A binder for this site has to solve two problems at once. Part of the surface is greasy, built from leucines and valines on loops and a helix, and it rewards side chains that shed water. Beside it lies a polar patch with several positive charges and exposed backbone, where a greasy side chain leaves polar groups unsatisfied. The target is an Actinomycetes protein of the polyketide cyclase/dehydrase/lipid transport family, and the binder is a nanobody. Every structure and every verdict on binding here is computed; none has been measured.

Target sequence: MRRISVTTEINAPVEVVWAQLTDTATFPEWNPFMPSLDGELAVGERLAVRITPPGSKGMTFRPTVTVVERDRTVEWLGRLLVPGLFDGRHRFTLEAVPGGTRLTQEETFTGVLVPVLASTLANTEAGFRLMNEALRARAERVAA

Starting nanobody sequence: EVQLVESGGGLVQAGGSLRLSCVASGISLDNGNMAWYRQPPGNERDWVATIFQGVLSYADSVKGRFTVSRDNAKNTLYLQMNSLEPEDTATYYCWDQEYDIWGQGTLVTVSS

Backbone model:
Amino acid sequence: MRRISVTTEINAPVEVVWAQLTDTATFPEWNPFMPSLDGELAVGERLAVRITPPGSKGMTFRPTVTVVERDRTVEWLGRLLVPGLFDGRHRFTLEAVPGGTRLTQEETFTGVLVPVLASTLANTEAGFRLMNEALRARAERVAA
Amino acid sequence: EVQLVESGGGLVQAGGSLRLSCVASGISLDNGNMAWYRQPPGNERDWVATIFQGVLSYADSVKGRFTVSRDNAKNTLYLQMNSLEPEDTATYYCWDQEYDIWGQGTLVTVSS
Repeated sequence: MRRISVTTEINAPVEVVWAQLTDTATFPEWNPFMPSLDGELAVGERLAVRITPPGSKGMTFRPTVTVVERDRTVEWLGRLLVPGLFDGRHRFTLEAVPGGTRLTQEETFTGVLVPVLASTLANTEAGFRLMNEALRARAERVAA
Repeated sequence: EVQLVESGGGLVQAGGSLRLSCVASGISLDNGNMAWYRQPPGNERDWVATIFQGVLSYADSVKGRFTVSRDNAKNTLYLQMNSLEPEDTATYYCWDQEYDIWGQGTLVTVSS
């Protein structure tokens, strides 16, 4: 198992951050890491998620939503290959803190091919940082 | 349109060899993430081999006997199958990760 996790402090209320994060139709306008996400954010729904890490041409993944907890958590799980060989669990967690929101974006890689393939996703953490910063800027602008 | 077409299957004696081809149209396979799967008669589709971000991986049951390669000029993915066994009998499919599409498959029958 491999885990990538990036935490960002945002000077905006959780409900504002959540609204921007889940308004996925706007992702092409502002999101440098996830330029599109098609599908409904509801448990059991299949998504089409475009990911463009820095220095990479990117990939499209088609995960299934596993958690939607308003103002707290959205998570999806999807195969990068056949389920069980190389899977990714992507999670956003929002925590209300004094002065704003703590956003954590993380990916957990599981499956029998993780030792061989996880290193091929080397720029993913940088992508999380770019997305978190863009979301922060957008949410803080809306809250101001 | 995006399409994958497998070919090269057939009847072969145990111990023999075959090379399967997967020709893509409507997309470029250059640097693409691709895989070979197989479906034995009456069974589920099993993973055989993958090229993912330039890294080749093989199922334990075929390691050392099968080799994946790609010819970008011909937009074709290959599966070289050596030392074939009756247990390798299956319909073989190629799969493209980006578009989540499969070819129609090519049947390989290995007789004892």

Residues are numbered sequentially along each chain, not by an antibody scheme. On the target, L80, L81, V82, L85, L113, V116 and L117 supply much of the grease, while R46, R50, K57 and R62 supply positive charge. The starting nanobody is the first running best. Each step changes the running best of that moment.

## Step 1: E98->W + D100->A

What happens if two acidic residues in the binder's CDR3 become uncharged? In the running best, E98 forms a salt bridge with target R50 and hydrogen bonds with T60, and its backbone bonds to R62. D100 packs against R62.

The double mutant is a far poorer predicted binder, so the running best stays. Neither new side chain has a reliable modelled position, so no new contacts can be read. The likely reason is that two negative charges facing arginines are gone, though the pair cannot show which loss matters more.

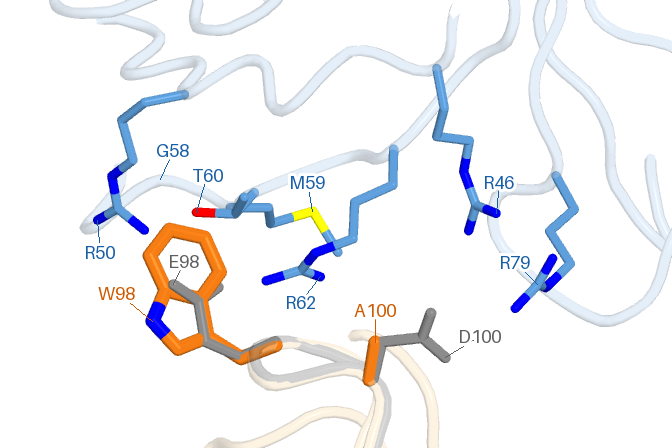
Close-up of E98->W + D100->A laid onto the earlier design's pose, with old side chains in gray, new ones in orange and target residues, including R50, T60 and R62, in blue. Each close-up shows one of several predicted models, with close polar atoms joined by dashes; a bond that most other predictions lack is treated as absent in the text.

## Step 2: T50->W

T50, in the binder's CDR2, packs on target L81. Would a large aromatic side chain make more of this greasy neighborhood?

The T50->W mutant ranks lower, and the mutation is dropped. W50 has no dependable predicted placement. Tryptophan is far bulkier than threonine, so a plausible reading is that this spot lacks room for it.

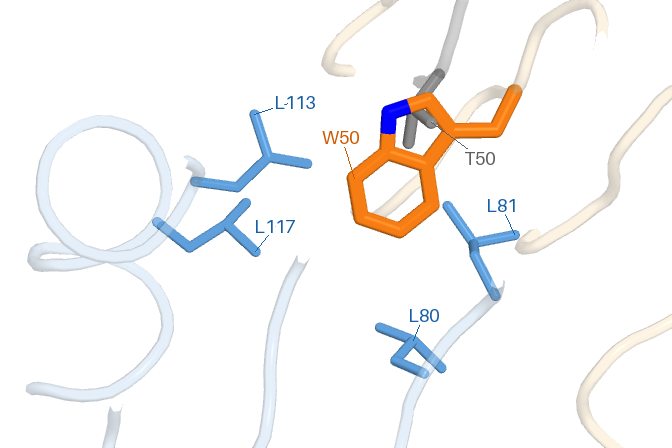
Close-up of T50->W, with target residues L80, L81, L113 and L117.

## Step 3: W95->I

The binder already has a tryptophan in CDR3: W95, which packs on target L81. Can isoleucine, also hydrophobic but smaller, do its job?

The prediction says W95->I is severely damaging, and W95 remains in the running best. I95 cannot be placed with confidence. Isoleucine offers less surface and no aromatic ring, so hydrophobic character alone is probably not enough here.

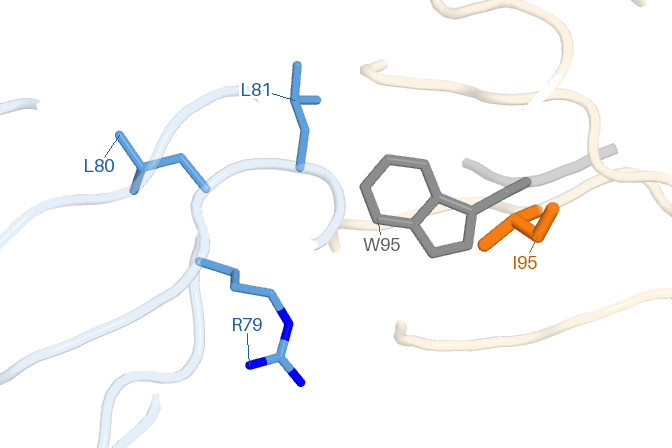
Close-up of W95->I, with target residues R79, L80 and L81.

## Step 4: D30->L + Y99->I

Two residues sit at the edge of the interface: D30 in CDR1, only just in reach of target K57, and Y99 in CDR3, in slight contact with R62. Does it help to make both aliphatic?

Predicted affinity decreases, and neither mutation is kept. L30 has no lasting contact with the target, and I99 makes only the same light contact with R62. Both changes put grease near positive charge, which may be unfavorable, but the pair does not reveal which one does the harm.

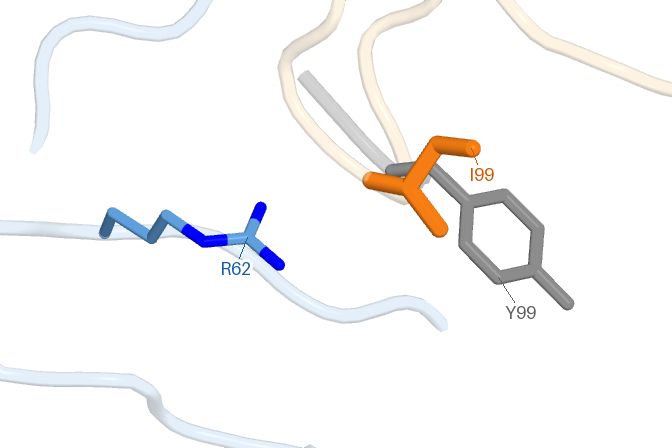
Close-up of Y99->I, with target residue R62.

## Step 5: Q53->P + Q97->Y

Q53 in CDR2 packs on target T120, and the side chain of Q97 in CDR3 hydrogen-bonds to the backbone of T60. Can proline and tyrosine replace these two glutamines?

This mutant is expected to be a much weaker binder, so both glutamines stay. Neither replacement has a trustworthy pose. Proline is rigid and tyrosine is much larger than glutamine; either could be at fault, and this step cannot separate them.

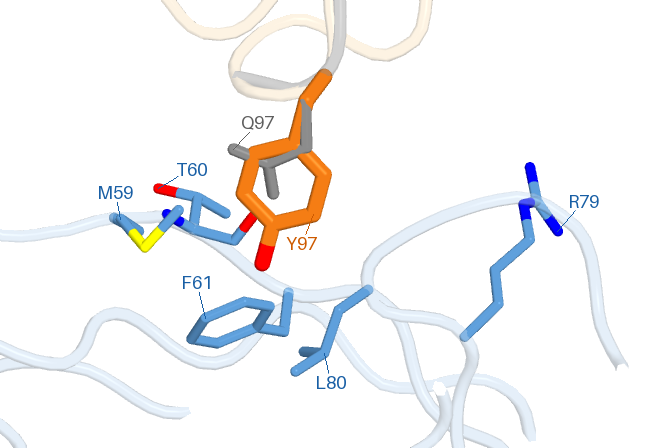
Close-up of Q97->Y laid onto the earlier design's pose, with target residues including M59, T60 and F61.

## Step 6: Y99->Q

Y99 touches target R62 only lightly. What if it alone changes, to a polar, uncharged residue?

Y99->Q is predicted to be tolerated: the ranking hardly moves, and the running best is unchanged. Q99 keeps the same slight contact with R62. With so little contact before or after, a small effect is unsurprising.

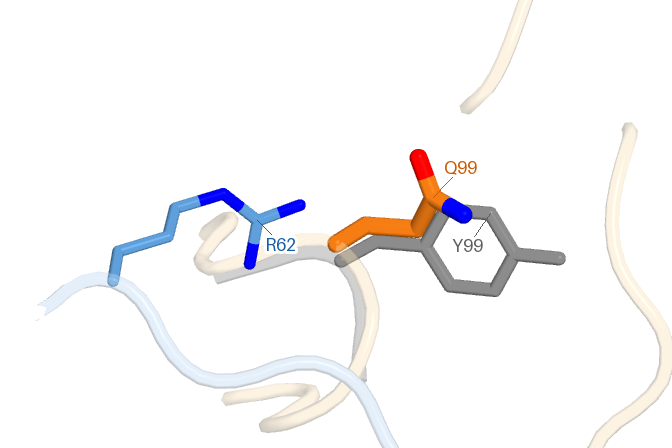
Close-up of Y99->Q, with target residue R62.

## Step 7: L29->F

L29 lies in CDR1 and has no steady contact with the target. Could a larger aromatic residue reach out and make one?

Predicted affinity is essentially level, so L29 stays. F29 gains no steady contact either, which fits the flat result.

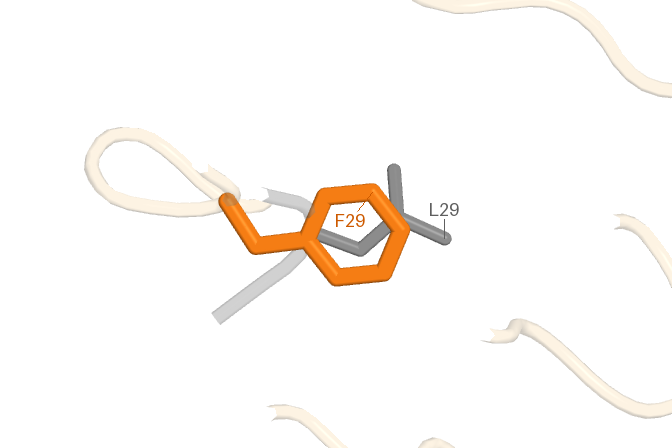
Close-up of L29->F, with no target residue near enough to be drawn.

## Step 8: S57->T

S57, in CDR2, packs on target L113. Does one extra methyl group improve the fit?

The mutant is about as good a predicted binder as its parent, and the mutation is not carried forward. T57 still packs on L113. The two side chains are alike in size and polarity, so the likely reason is simply that little has changed.

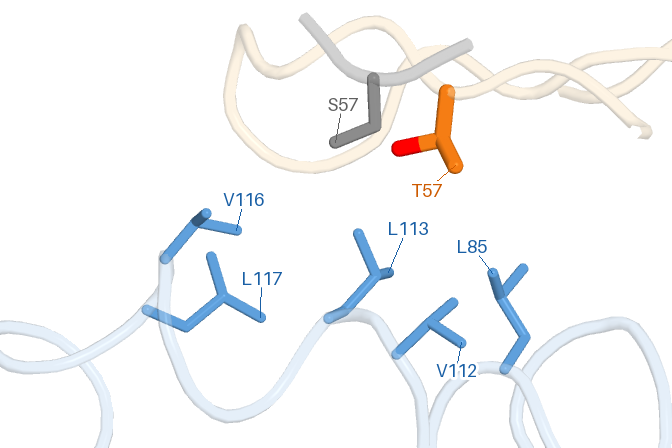
Close-up of S57->T, with target residues L85, V112, L113, V116 and L117.

## Step 9: Q53->H

Here Q53, which packs on target T120, changes by itself. Is histidine acceptable in its place?

It appears to be: the two designs rank about equally, and Q53 is retained. H53 still packs on T120. The contact between the binder's T50 and L81 is no longer seen, yet the ranking barely responds. Histidine, like glutamine, is polar and of moderate size, which may be why it is accepted.

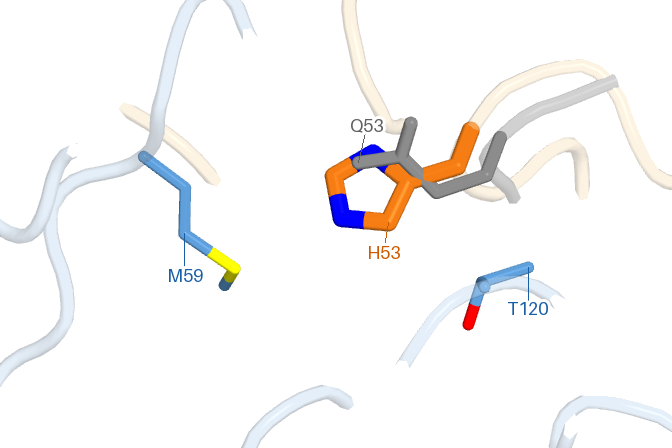
Close-up of Q53->H, with target residues M59 and T120.

## Step 10: D30->T

D30 has a marginal contact with target K57. Does losing its negative charge matter when nothing else changes?

Not noticeably, according to the prediction, and D30 stays in the running best. T30 has no steady contact with the target. The original contact was so slight that the charge probably contributes little here.

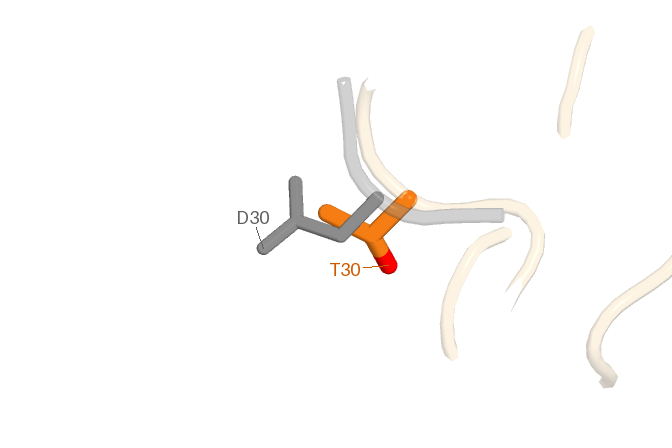
Close-up of D30->T, with no target residue near enough to be drawn.

## Step 11: Q97->F

Q97 bonds through its side chain to the backbone of target T60. What does phenylalanine do here, with no second mutation to confuse the answer?

The Q97->F mutant ranks far lower, and Q97 is kept. F97 has no confident placement. Phenylalanine's side chain cannot hydrogen-bond as glutamine's does, so the lost bond is a likely cause, perhaps along with the added bulk.

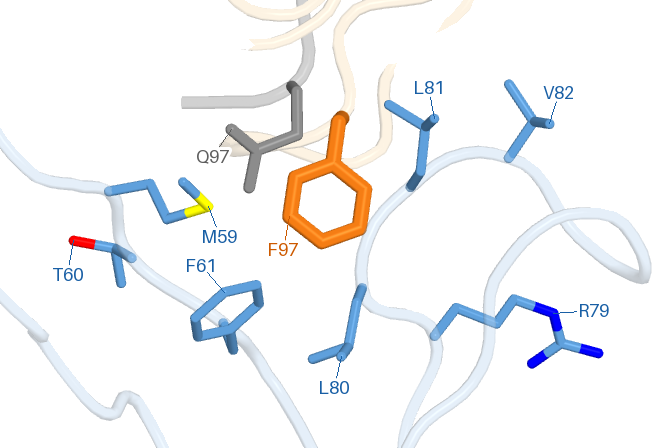
Close-up of Q97->F, with target residues including M59, T60, F61 and L81.

## Step 12: E98->D

E98 pairs with target R50 and bonds to T60. Aspartate carries the same charge on a shorter side chain. Is the charge enough?

Apparently not: E98->D is a poorer predicted binder, and E98 remains. The modelled position of D98 is too uncertain to show which contacts survive. Since the charge is unchanged, the shorter reach is the natural suspect.

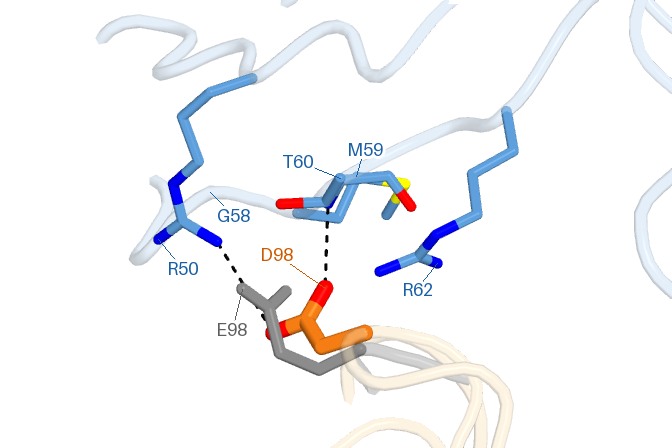
Close-up of E98->D, with target residues R50, G58, M59, T60 and R62.

## Step 13: A35->M + T50->I

A35, in CDR1, has no steady contact with the target, while T50 packs on L81. What if both become larger and more hydrophobic?

The pair is predicted to be advantageous, and both mutations enter the running best. M35 now lightly touches L81 and L85, and I50 packs on L113 instead of L81. Elsewhere, Y37 no longer packs on V82. More greasy surface among leucines is a reasonable explanation, but the credit belongs to the pair, not to either mutation.

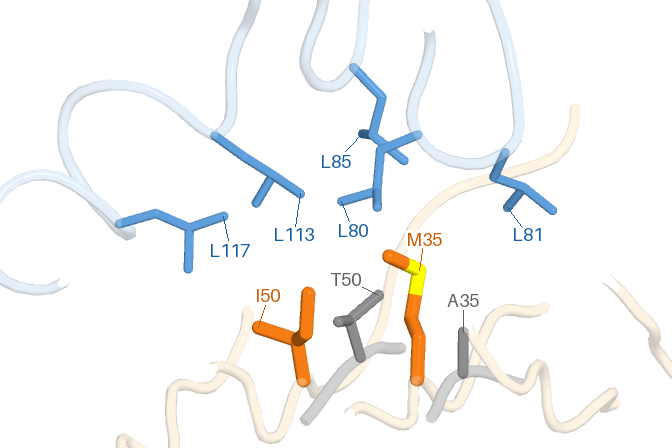
Close-up of A35->M + T50->I, with target residues L80, L81, L85, L113 and L117.

## Step 14: Y99->Q

The mutation from step 6 returns, now on a background with M35 and I50. Y99 still only grazes target R62. Does the new setting change the answer?

It does: the mutant ranks higher this time, and Q99 joins the running best. Q99 itself touches R62 as lightly as before. Farther away, W47 shifts its packing from L113 to V112, and V55 gains packing on V116. The contacts do not establish why the same mutation now helps.

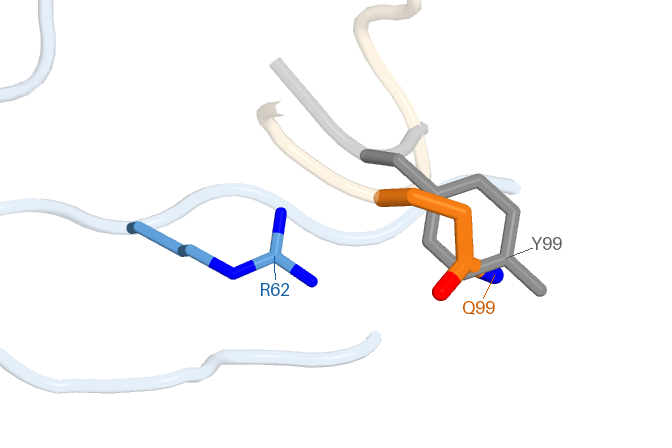
Close-up of Y99->Q on the newer background, with target residue R62.

## Step 15: M34->L

M34, in CDR1, has no steady contact with the target. Can exchanging one hydrophobic residue for another there matter at all?

The M34->L mutant is expected to be a stronger binder, and it becomes the running best. L34 makes no steady contact with the target either, so the contacts leave the gain unexplained.

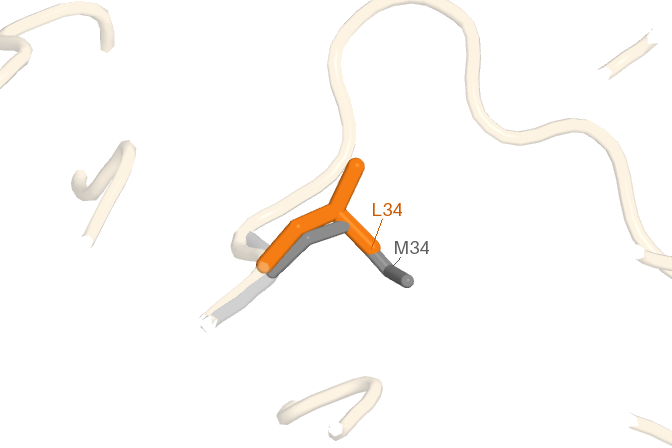
Close-up of M34->L, with no target residue near enough to be drawn.

## The overall best

The design from step 15 is the overall best, carrying M34->L, A35->M, T50->I and Y99->Q. It ranks far above the starting nanobody.

Final nanobody sequence: EVQLVESGGGLVQAGGSLRLSCVASGISLDNGNLMWYRQPPGNERDWVAIIFQGVLSYADSVKGRFTVSRDNAKNTLYLQMNSLEPEDTATYYCWDQEQDIWGQGTLVTVSS

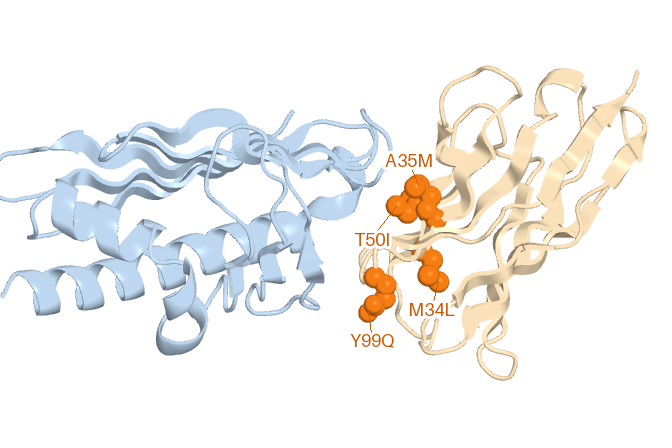
The whole final complex, with the target in pale blue, the binder in pale orange and the side chains that differ from the start as orange spheres.

## What this target wants from a binder

The predictions favor a binder that treats the two halves of the site differently. On the polar side, they favor glutamate at 98, where it meets R50 and T60; even aspartate is predicted to be worse. Glutamine at 97 bonds to the T60 backbone, and phenylalanine there is strongly disfavored. Tyrosine is suspect too, though it was tried only alongside Q53->P. In the final model D100 pairs with R46 and packs on R62, which makes a negative charge look sensible, but its loss was tested only together with that of E98.

On the greasy side, the predictions favor a broad aromatic residue at 95, against L80 and L81, and F52 in the pocket lined by M59, F61, F86 and L117, though F52 was never varied. Position 50 seems to suit a mid-sized side chain: tryptophan is disfavored, while isoleucine does well in company with M35.

The edge is more forgiving. Single changes at 29, 30, 53 and 57 make little predicted difference. At 99, glutamine ranges from neutral to helpful depending on the background, while the aliphatic pair at 30 and 99 is best avoided. The gain from L34 is a reminder that a residue without target contacts can still matter.